Target, a bacterial cold-shock domain (CSD) protein: MATGRVKWFNEVKGFGFIEDETGVDVFVHYTAVLDRDNKILPEGEMVEYNKLDTERGPQAEAVRLLNERPKEL

Starting design, a 73-residue minibinder: NSKKRMKKFAKRIFKEMPGFRKRYPQVPFLIRELSSGKEEAEEMAMAWLYGFLLTEFRREGEKELEKEVKKLF

Predicted starting complex, target first:
């Protein structure tokens, strides 16, 4: 489990990058975002995620906003 | 099509910007993926290339190149 800050997120294209604690950019696709009505990651928000090393580079899975409580069903 | 335009653009930037080459040595692999014939791999390569290019242009203050890459996608 890693933490980072959303560097930018393109809501039209549905992907962006998280900057981890060491300054490394981690790719995030909207389908990796958990438990939100809205799969958009606001720029500058802190997130936690599982970091996967891929041939394209580091990628985030199971992404959650640290400062946001899950909404009730 | 947008994949052909991205391929040409990414090749140009990789050739012209030494910092980009150094930071993102996986770019030639992604460029090859754009014409792999596998639609899912091509779409992922598009997303990753866009992200790397946008991140680099913002890092270097290349506002006109930032606008250009956004038009490709």
């Amino acid at each position: 489990m890693a933490t980072g800050r959303v560097k930018w997120f393109n809501e039209v294209k549905g992907f962006g990058f998280i900057e981890d604690e060491t300054g490394v950019d981690v790719f995030v696709h909207y389908t990796a975002v958990l438990d939100r009505d809205n799969k958009i990651l606001p720029e500058g928000e802190m997130v936690e995620y599982n970091k996967l090393d891929t041939e394209r580079g580091p990628q985030a899975e199971a992404v959650r906003l640290l400062n946001e409580r899950p909404k009730e069903l | 099509n947008s994949k052909k335009r991205m391929k040409k653009f990414a090749k140009r930037i990789f050739k012209e910007m030494p910092g980009f080459r150094k930071r993102y040595p996986q770019v030639p692999f992604l460029i090859r993926e754009l014409s792999s014939g596998k639609e899912e791999a091509e779409e992922m390569a598009m997303a990753w290339l866009y992200g790397f290019l946008l991140t680099e242009f913002r890092r270097e203050g290349e506002k006109e190149l930032e606008k250009e890459v956004k038009k490709l996608f």

The site was a sheet of target strands exposing the aromatic residues W8, F15, F17 and F27, bordered by charged side chains and a loop carrying R56. The binder laid helix 4 across the aromatic face and helix 3 against the loop. All structures and effects came from computation, not from experiment.

## Mutant 1: A47M

Binder A47, in helix 4, rested on target F15 and F27. Methionine improved predicted binding, and the mutant became the incumbent. M47 kept both contacts and reached target H29, probably filling space that alanine left empty. Elsewhere, binder Y24 and R59 engaged target D25, and binder T55 met target K7.

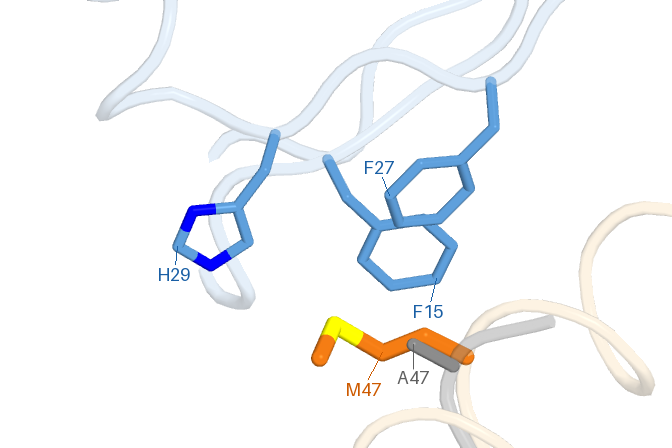
A47M beside target F15, F27 and H29, with the old side chain gray, the new one orange and target residues blue. Throughout, dashed lines are the polar contacts of just the one model drawn; the text goes by what most predictions agree on, which may be fewer bonds.

## Mutant 2: A41V and M47S

In helix 4, A41 grazed target R56, while M47 touched target F15, F27 and H29. The predicted effect was negative. V41 remained marginal and S47 lost H29, so the shorter side chain at 47 was the likelier cause.

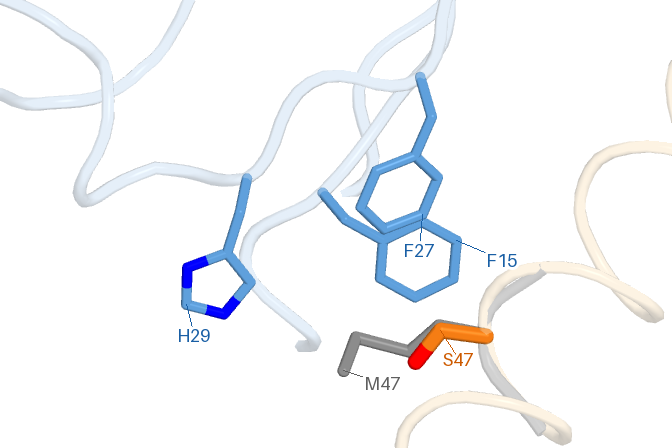
M47S with target F15, F27 and H29.

## Mutant 3: K4R

Binder K4, in helix 1, had no persistent target contact. Predicted binding was essentially unchanged, and lysine was retained. Arginine preserved the charge and likewise stayed off the interface.

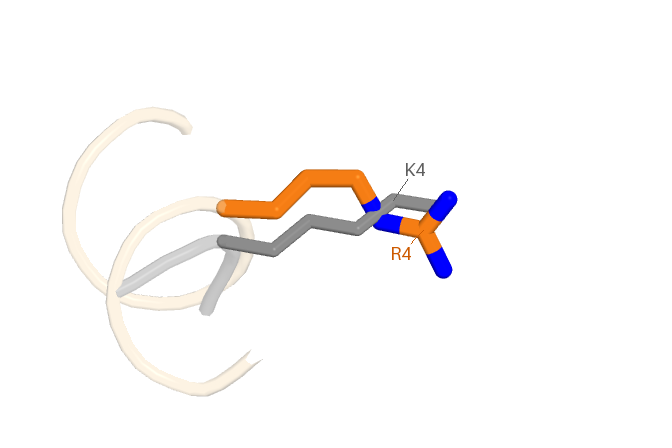
K4R, with no target residue near enough to draw.

## Mutant 4: E33Y and Y50I

E33 in helix 3 formed a salt bridge with target R56, and Y50 in helix 4 lay against target W8 and F15. The mutant was far inferior by the score. It could not be placed reliably, perhaps because it gave up both a charge pair and aromatic packing.

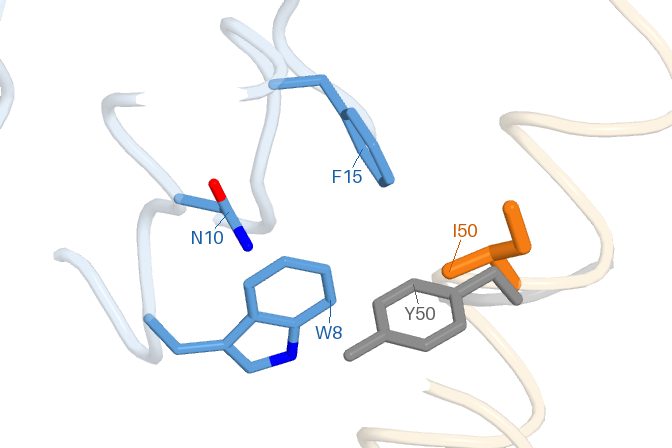
Y50I with target W8, N10 and F15.

## Mutant 5: L30K and L54I

L30 in helix 3 leaned on target R56, and L54 in helix 4 on target W8. Predicted binding fell sharply, and no dependable arrangement emerged. Lysine may have repelled R56, and β-branched isoleucine may have fitted W8 poorly; the two effects were not separated.

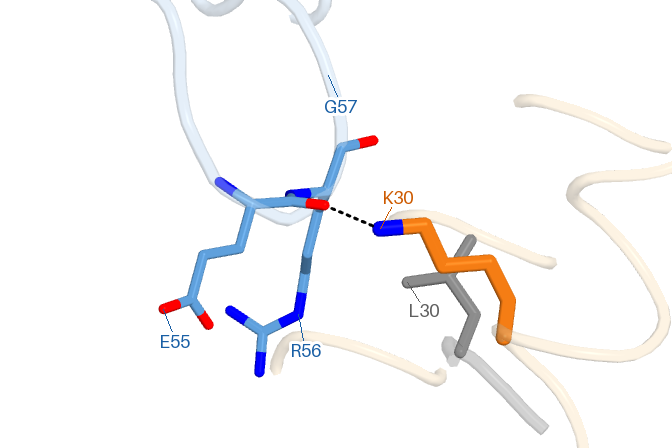
L30K with target E55, R56 and G57.

## Mutant 6: M47W

Binder M47 spanned target F15, F27 and H29. With tryptophan, the design was predicted to bind worse. W47 kept these partners, but binder M44 lost target F27 and binder W48 lost target F17, suggesting that the bulky ring displaced its neighbours.

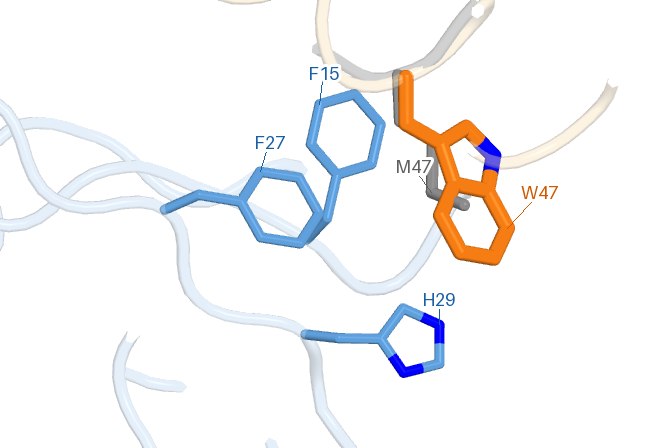
M47W with target F15, F27 and H29.

## Mutant 7: M44D and M47Y

M44 in helix 4 touched target F27 and R56, next to M47 on target F15, F27 and H29. The pair reduced predicted binding. D44 lost F27 and Y47 lost H29; flexible, nonpolar methionines plausibly suited this surface better than a carboxylate and a rigid ring.

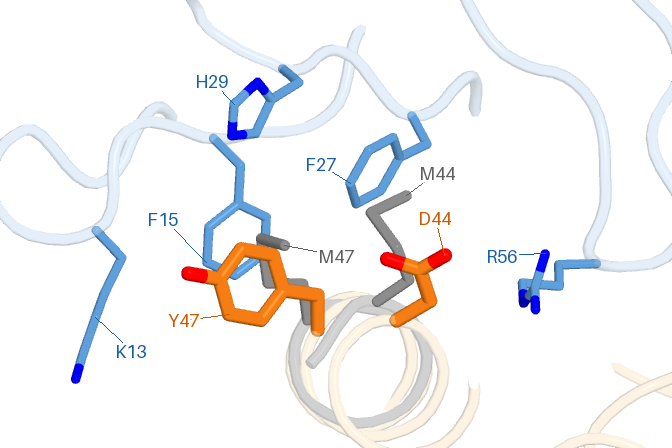
M44D and M47Y with target F15, F27, H29 and R56.

## Mutant 8: F52L

F52 in helix 4 sat against target F17. The predicted effect was strongly positive, and L52 joined M47 in the incumbent. Leucine still touched F17, while binder W48 shifted from target Q59 to P58 and binder F73 gained a backbone hydrogen bond to target K13. The smaller side chain may have let the helix settle more snugly.

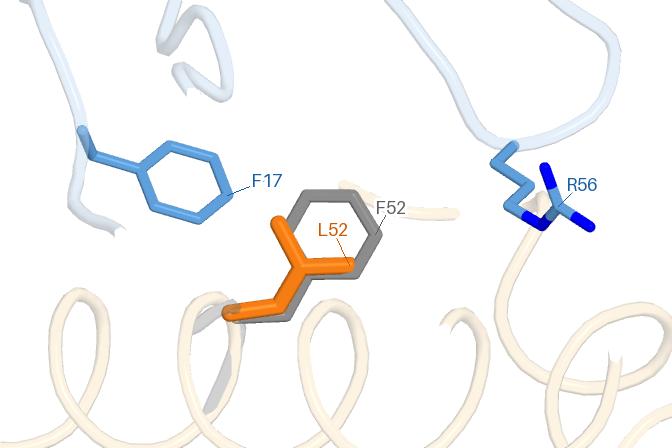
F52L with target F17 and R56.

## Mutant 9: W48I

W48 in helix 4 bridged target F17 and F27 to R56, G57 and P58. Isoleucine was inferior by the score. It retained only F27 and R56, apparently too small to cover the same area. Binder Q26 and F73 lost their hydrogen bonds, and new packing by helix 3 on the target loop did not compensate.

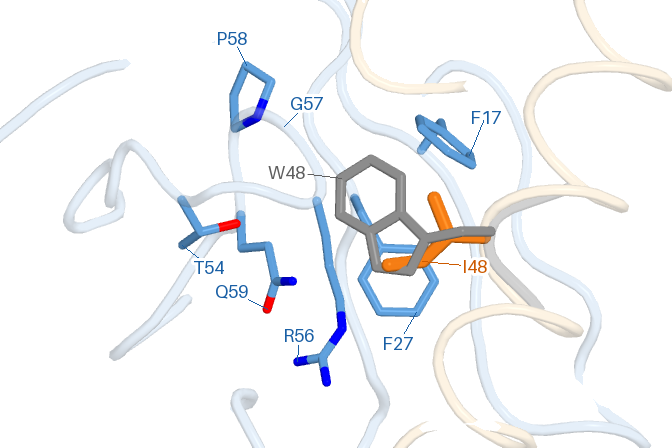
W48I with target F17, F27 and R56 to Q59.

## Mutant 10: W48Y and L52I

Binder W48 and L52 shared target F17, with W48 also covering F27 and the R56 loop. Predicted binding was greatly reduced. Y48 hydrogen-bonded to target Q59 but lost F17, G57 and P58, and the binder F73 hydrogen bond disappeared. I52 kept F17, so the smaller ring at 48 seemed the likelier cause, though branching at 52 may have contributed.

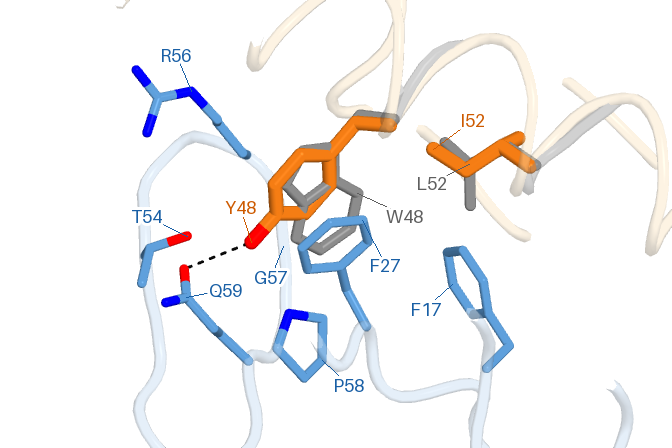
W48Y and L52I with target F17, F27 and R56 to Q59.

## Mutant 11: M44E and G51R

Binder M44 contacted target F27 and R56, while G51, further along helix 4, skimmed target W8, F15 and F17. The predicted effect was strongly negative, and the complex could not be modelled with confidence. Both substitutions brought charge to the aromatic face, and arginine probably lacked room where glycine had been.

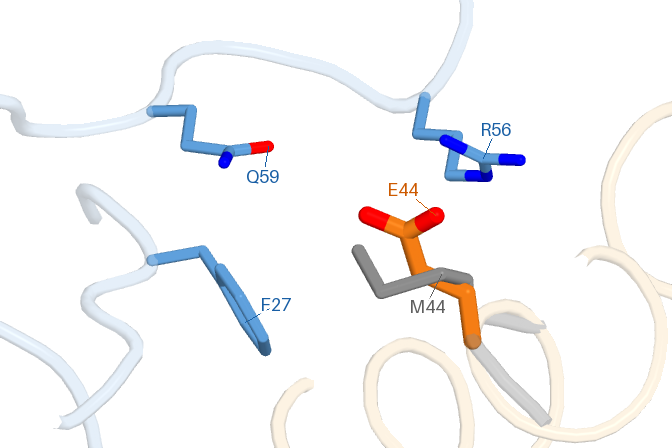
M44E laid onto the incumbent's pose, with target F27, R56 and Q59.

## Mutant 12: T55Y and R59E

In helix 4, T55 touched target K7 and hydrogen-bonded to W8, while R59 paired with target D25 close to the like-charged K7. The mutant was predicted to bind far worse. Y55 hydrogen-bonded to D25 and E59 formed a salt bridge with K7, but these apparently could not replace the original links to W8 and D25.

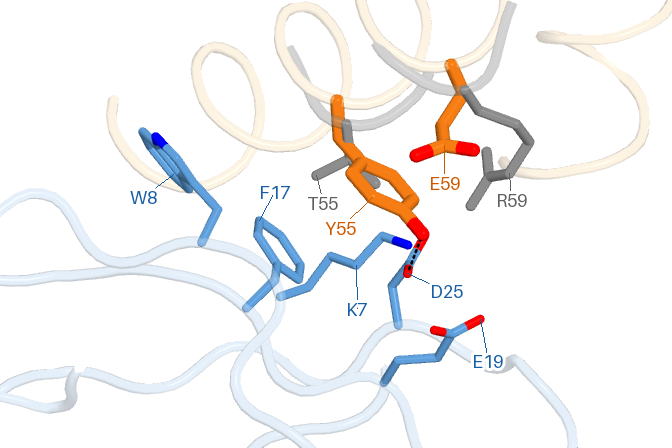
T55Y and R59E with target K7, W8 and D25.

## Mutant 13: R23K

R23 in helix 2 had no stable partner on the target. Lysine reduced predicted binding. It only brushed target D25, and the contacts did not explain the loss.

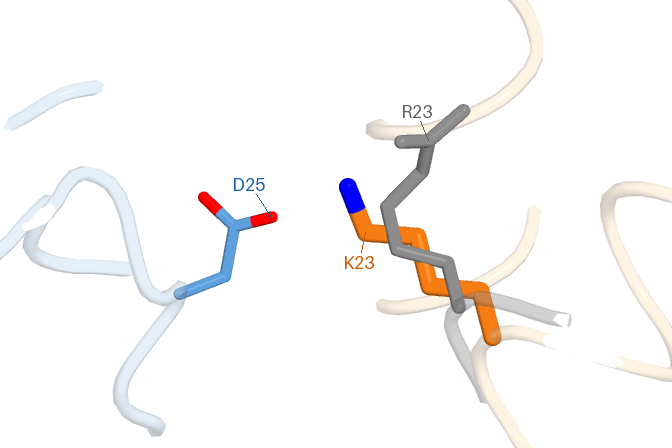
R23K with target D25.

## Mutant 14: R23H

The same unpaired binder R23 was replaced by histidine. This mutant was also inferior by the score. H23 made no lasting contact; both results at this position might reflect arginine's longer reach toward target D25.

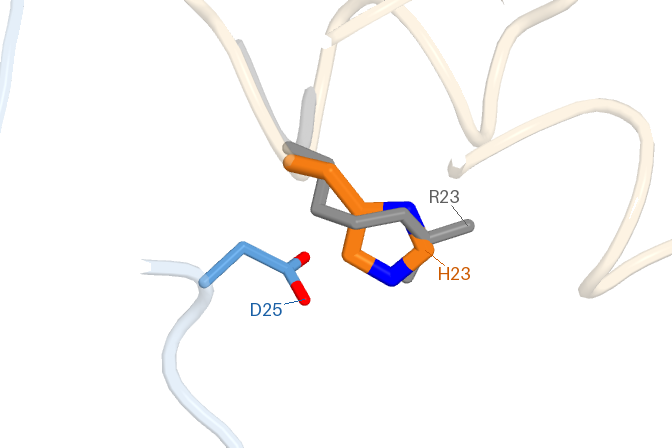
R23H with target D25.

## Mutant 15: E33P and L52I

Binder E33 paired with target R56, and binder L52 touched target F17. Predicted binding dropped steeply. I52 kept F17, but the salt bridge vanished, along with binder F29's contact with target E55 and binder F73's hydrogen bond. Proline may have distorted helix 3, although I52 was never tested alone.

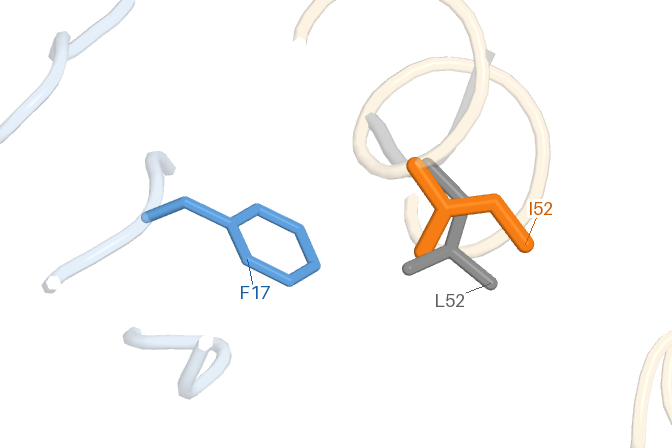
L52I with target F17.

## Mutant 16: Y50F and R59M

Binder Y50 rested on target W8 and F15, and binder R59 paired with target D25. The predicted effect was negative. F50 preserved the aromatic contacts whereas M59 disengaged, which pointed to the lost salt bridge without excluding a role for the tyrosine hydroxyl.

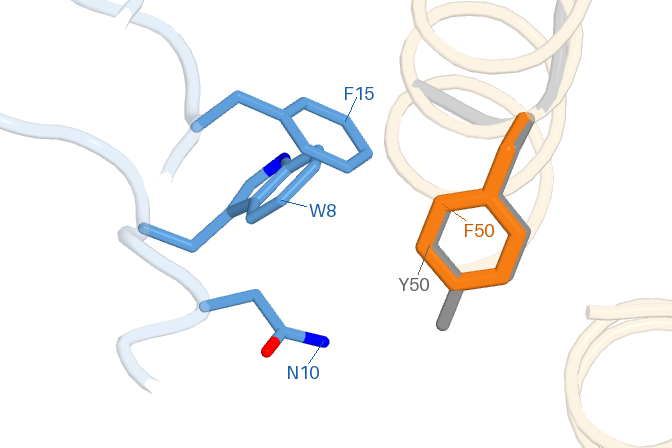
Y50F with target W8, N10 and F15.

## Mutant 17: Y50V and R58D

In helix 4, Y50 touched target W8 and F15, and R58 lay at the edge of W8. The design was predicted to bind much worse. V50 reached only F15, and D58 had no stable contact. Valine was probably too short to span both rings, though the charge reversal may also have mattered.

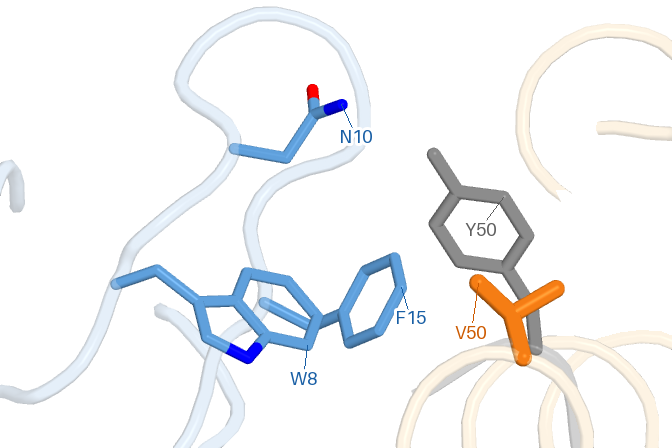
Y50V with target W8, N10 and F15.

## Mutant 18: F73L

The binder's terminal F73 lay against target K13 and F15, with a backbone hydrogen bond to K13. The predicted effect was about neutral, and the incumbent stood. Leucine lost the hydrogen bond but kept both packing partners, suggesting that a nonaromatic hydrophobic residue sufficed.

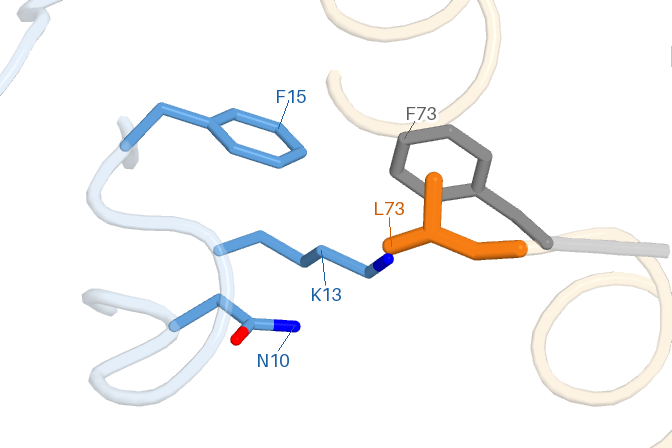
F73L with target N10, K13 and F15.

## Mutant 19: N1S and E56F

Neither the binder's terminal N1 nor E56 in helix 4 contacted the target consistently. The mutant was superior by the score, and both substitutions were kept. Neither new residue engaged the target, but binder R23 gained a salt bridge with target D25 and a hydrogen bond to the backbone of target G23. Removing E56 may have freed R23 from a competing charge, but neither substitution was isolated.

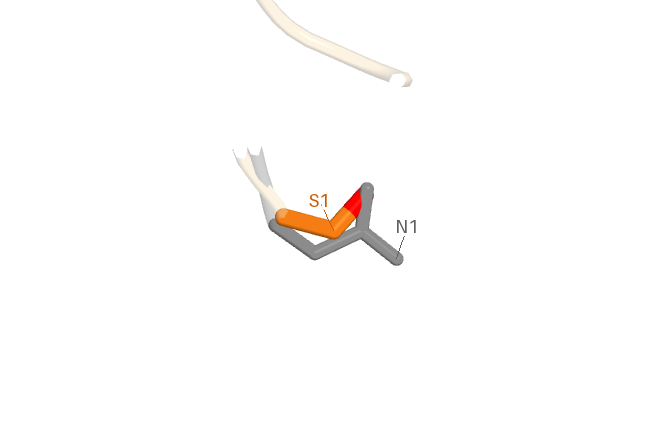
N1S, with no target residue near enough to draw.

## Final design and preferences of the site

Mutant 19 was the best overall. It carried N1S, A47M, F52L and E56F, had a confidently modelled interface, and was predicted to bind far better than the start.

Final sequence: SSKKRMKKFAKRIFKEMPGFRKRYPQVPFLIRELSSGKEEAEEMAMMWLYGLLLTFFRREGEKELEKEVKKLF

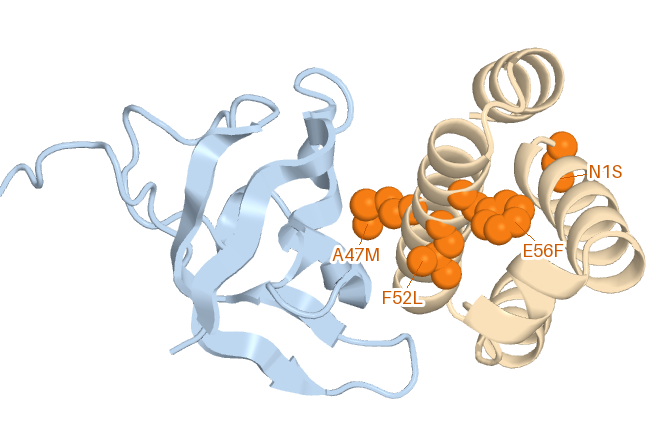
The final complex, with the target pale blue, the binder pale orange and side chains that differ from the start as orange spheres.

The predictions favored a closely fitted nonpolar helix over the target's aromatic face: flexible methionines at binder positions 44 and 47, tryptophan at 48, an aromatic ring at 50, glycine at 51 and leucines at 52 and 54. Within this core, single substitutions supported the choices at 47, 48 and 52; the rest relied on paired changes. Fit seemed to matter more than bulk, since 47 preferred an intermediate size, 48 a large ring and 52 something smaller than phenylalanine.

Around the core, the predictions favored acidic E33 and nonpolar L30 beside target R56, T55 hydrogen-bonding to target W8, and R23, Y24 and R59 around target D25. They argued against charge on the aromatic face, rings at 47, smaller side chains at 48 or 50, proline in helix 3, and breaking the salt bridges to target R56 and D25.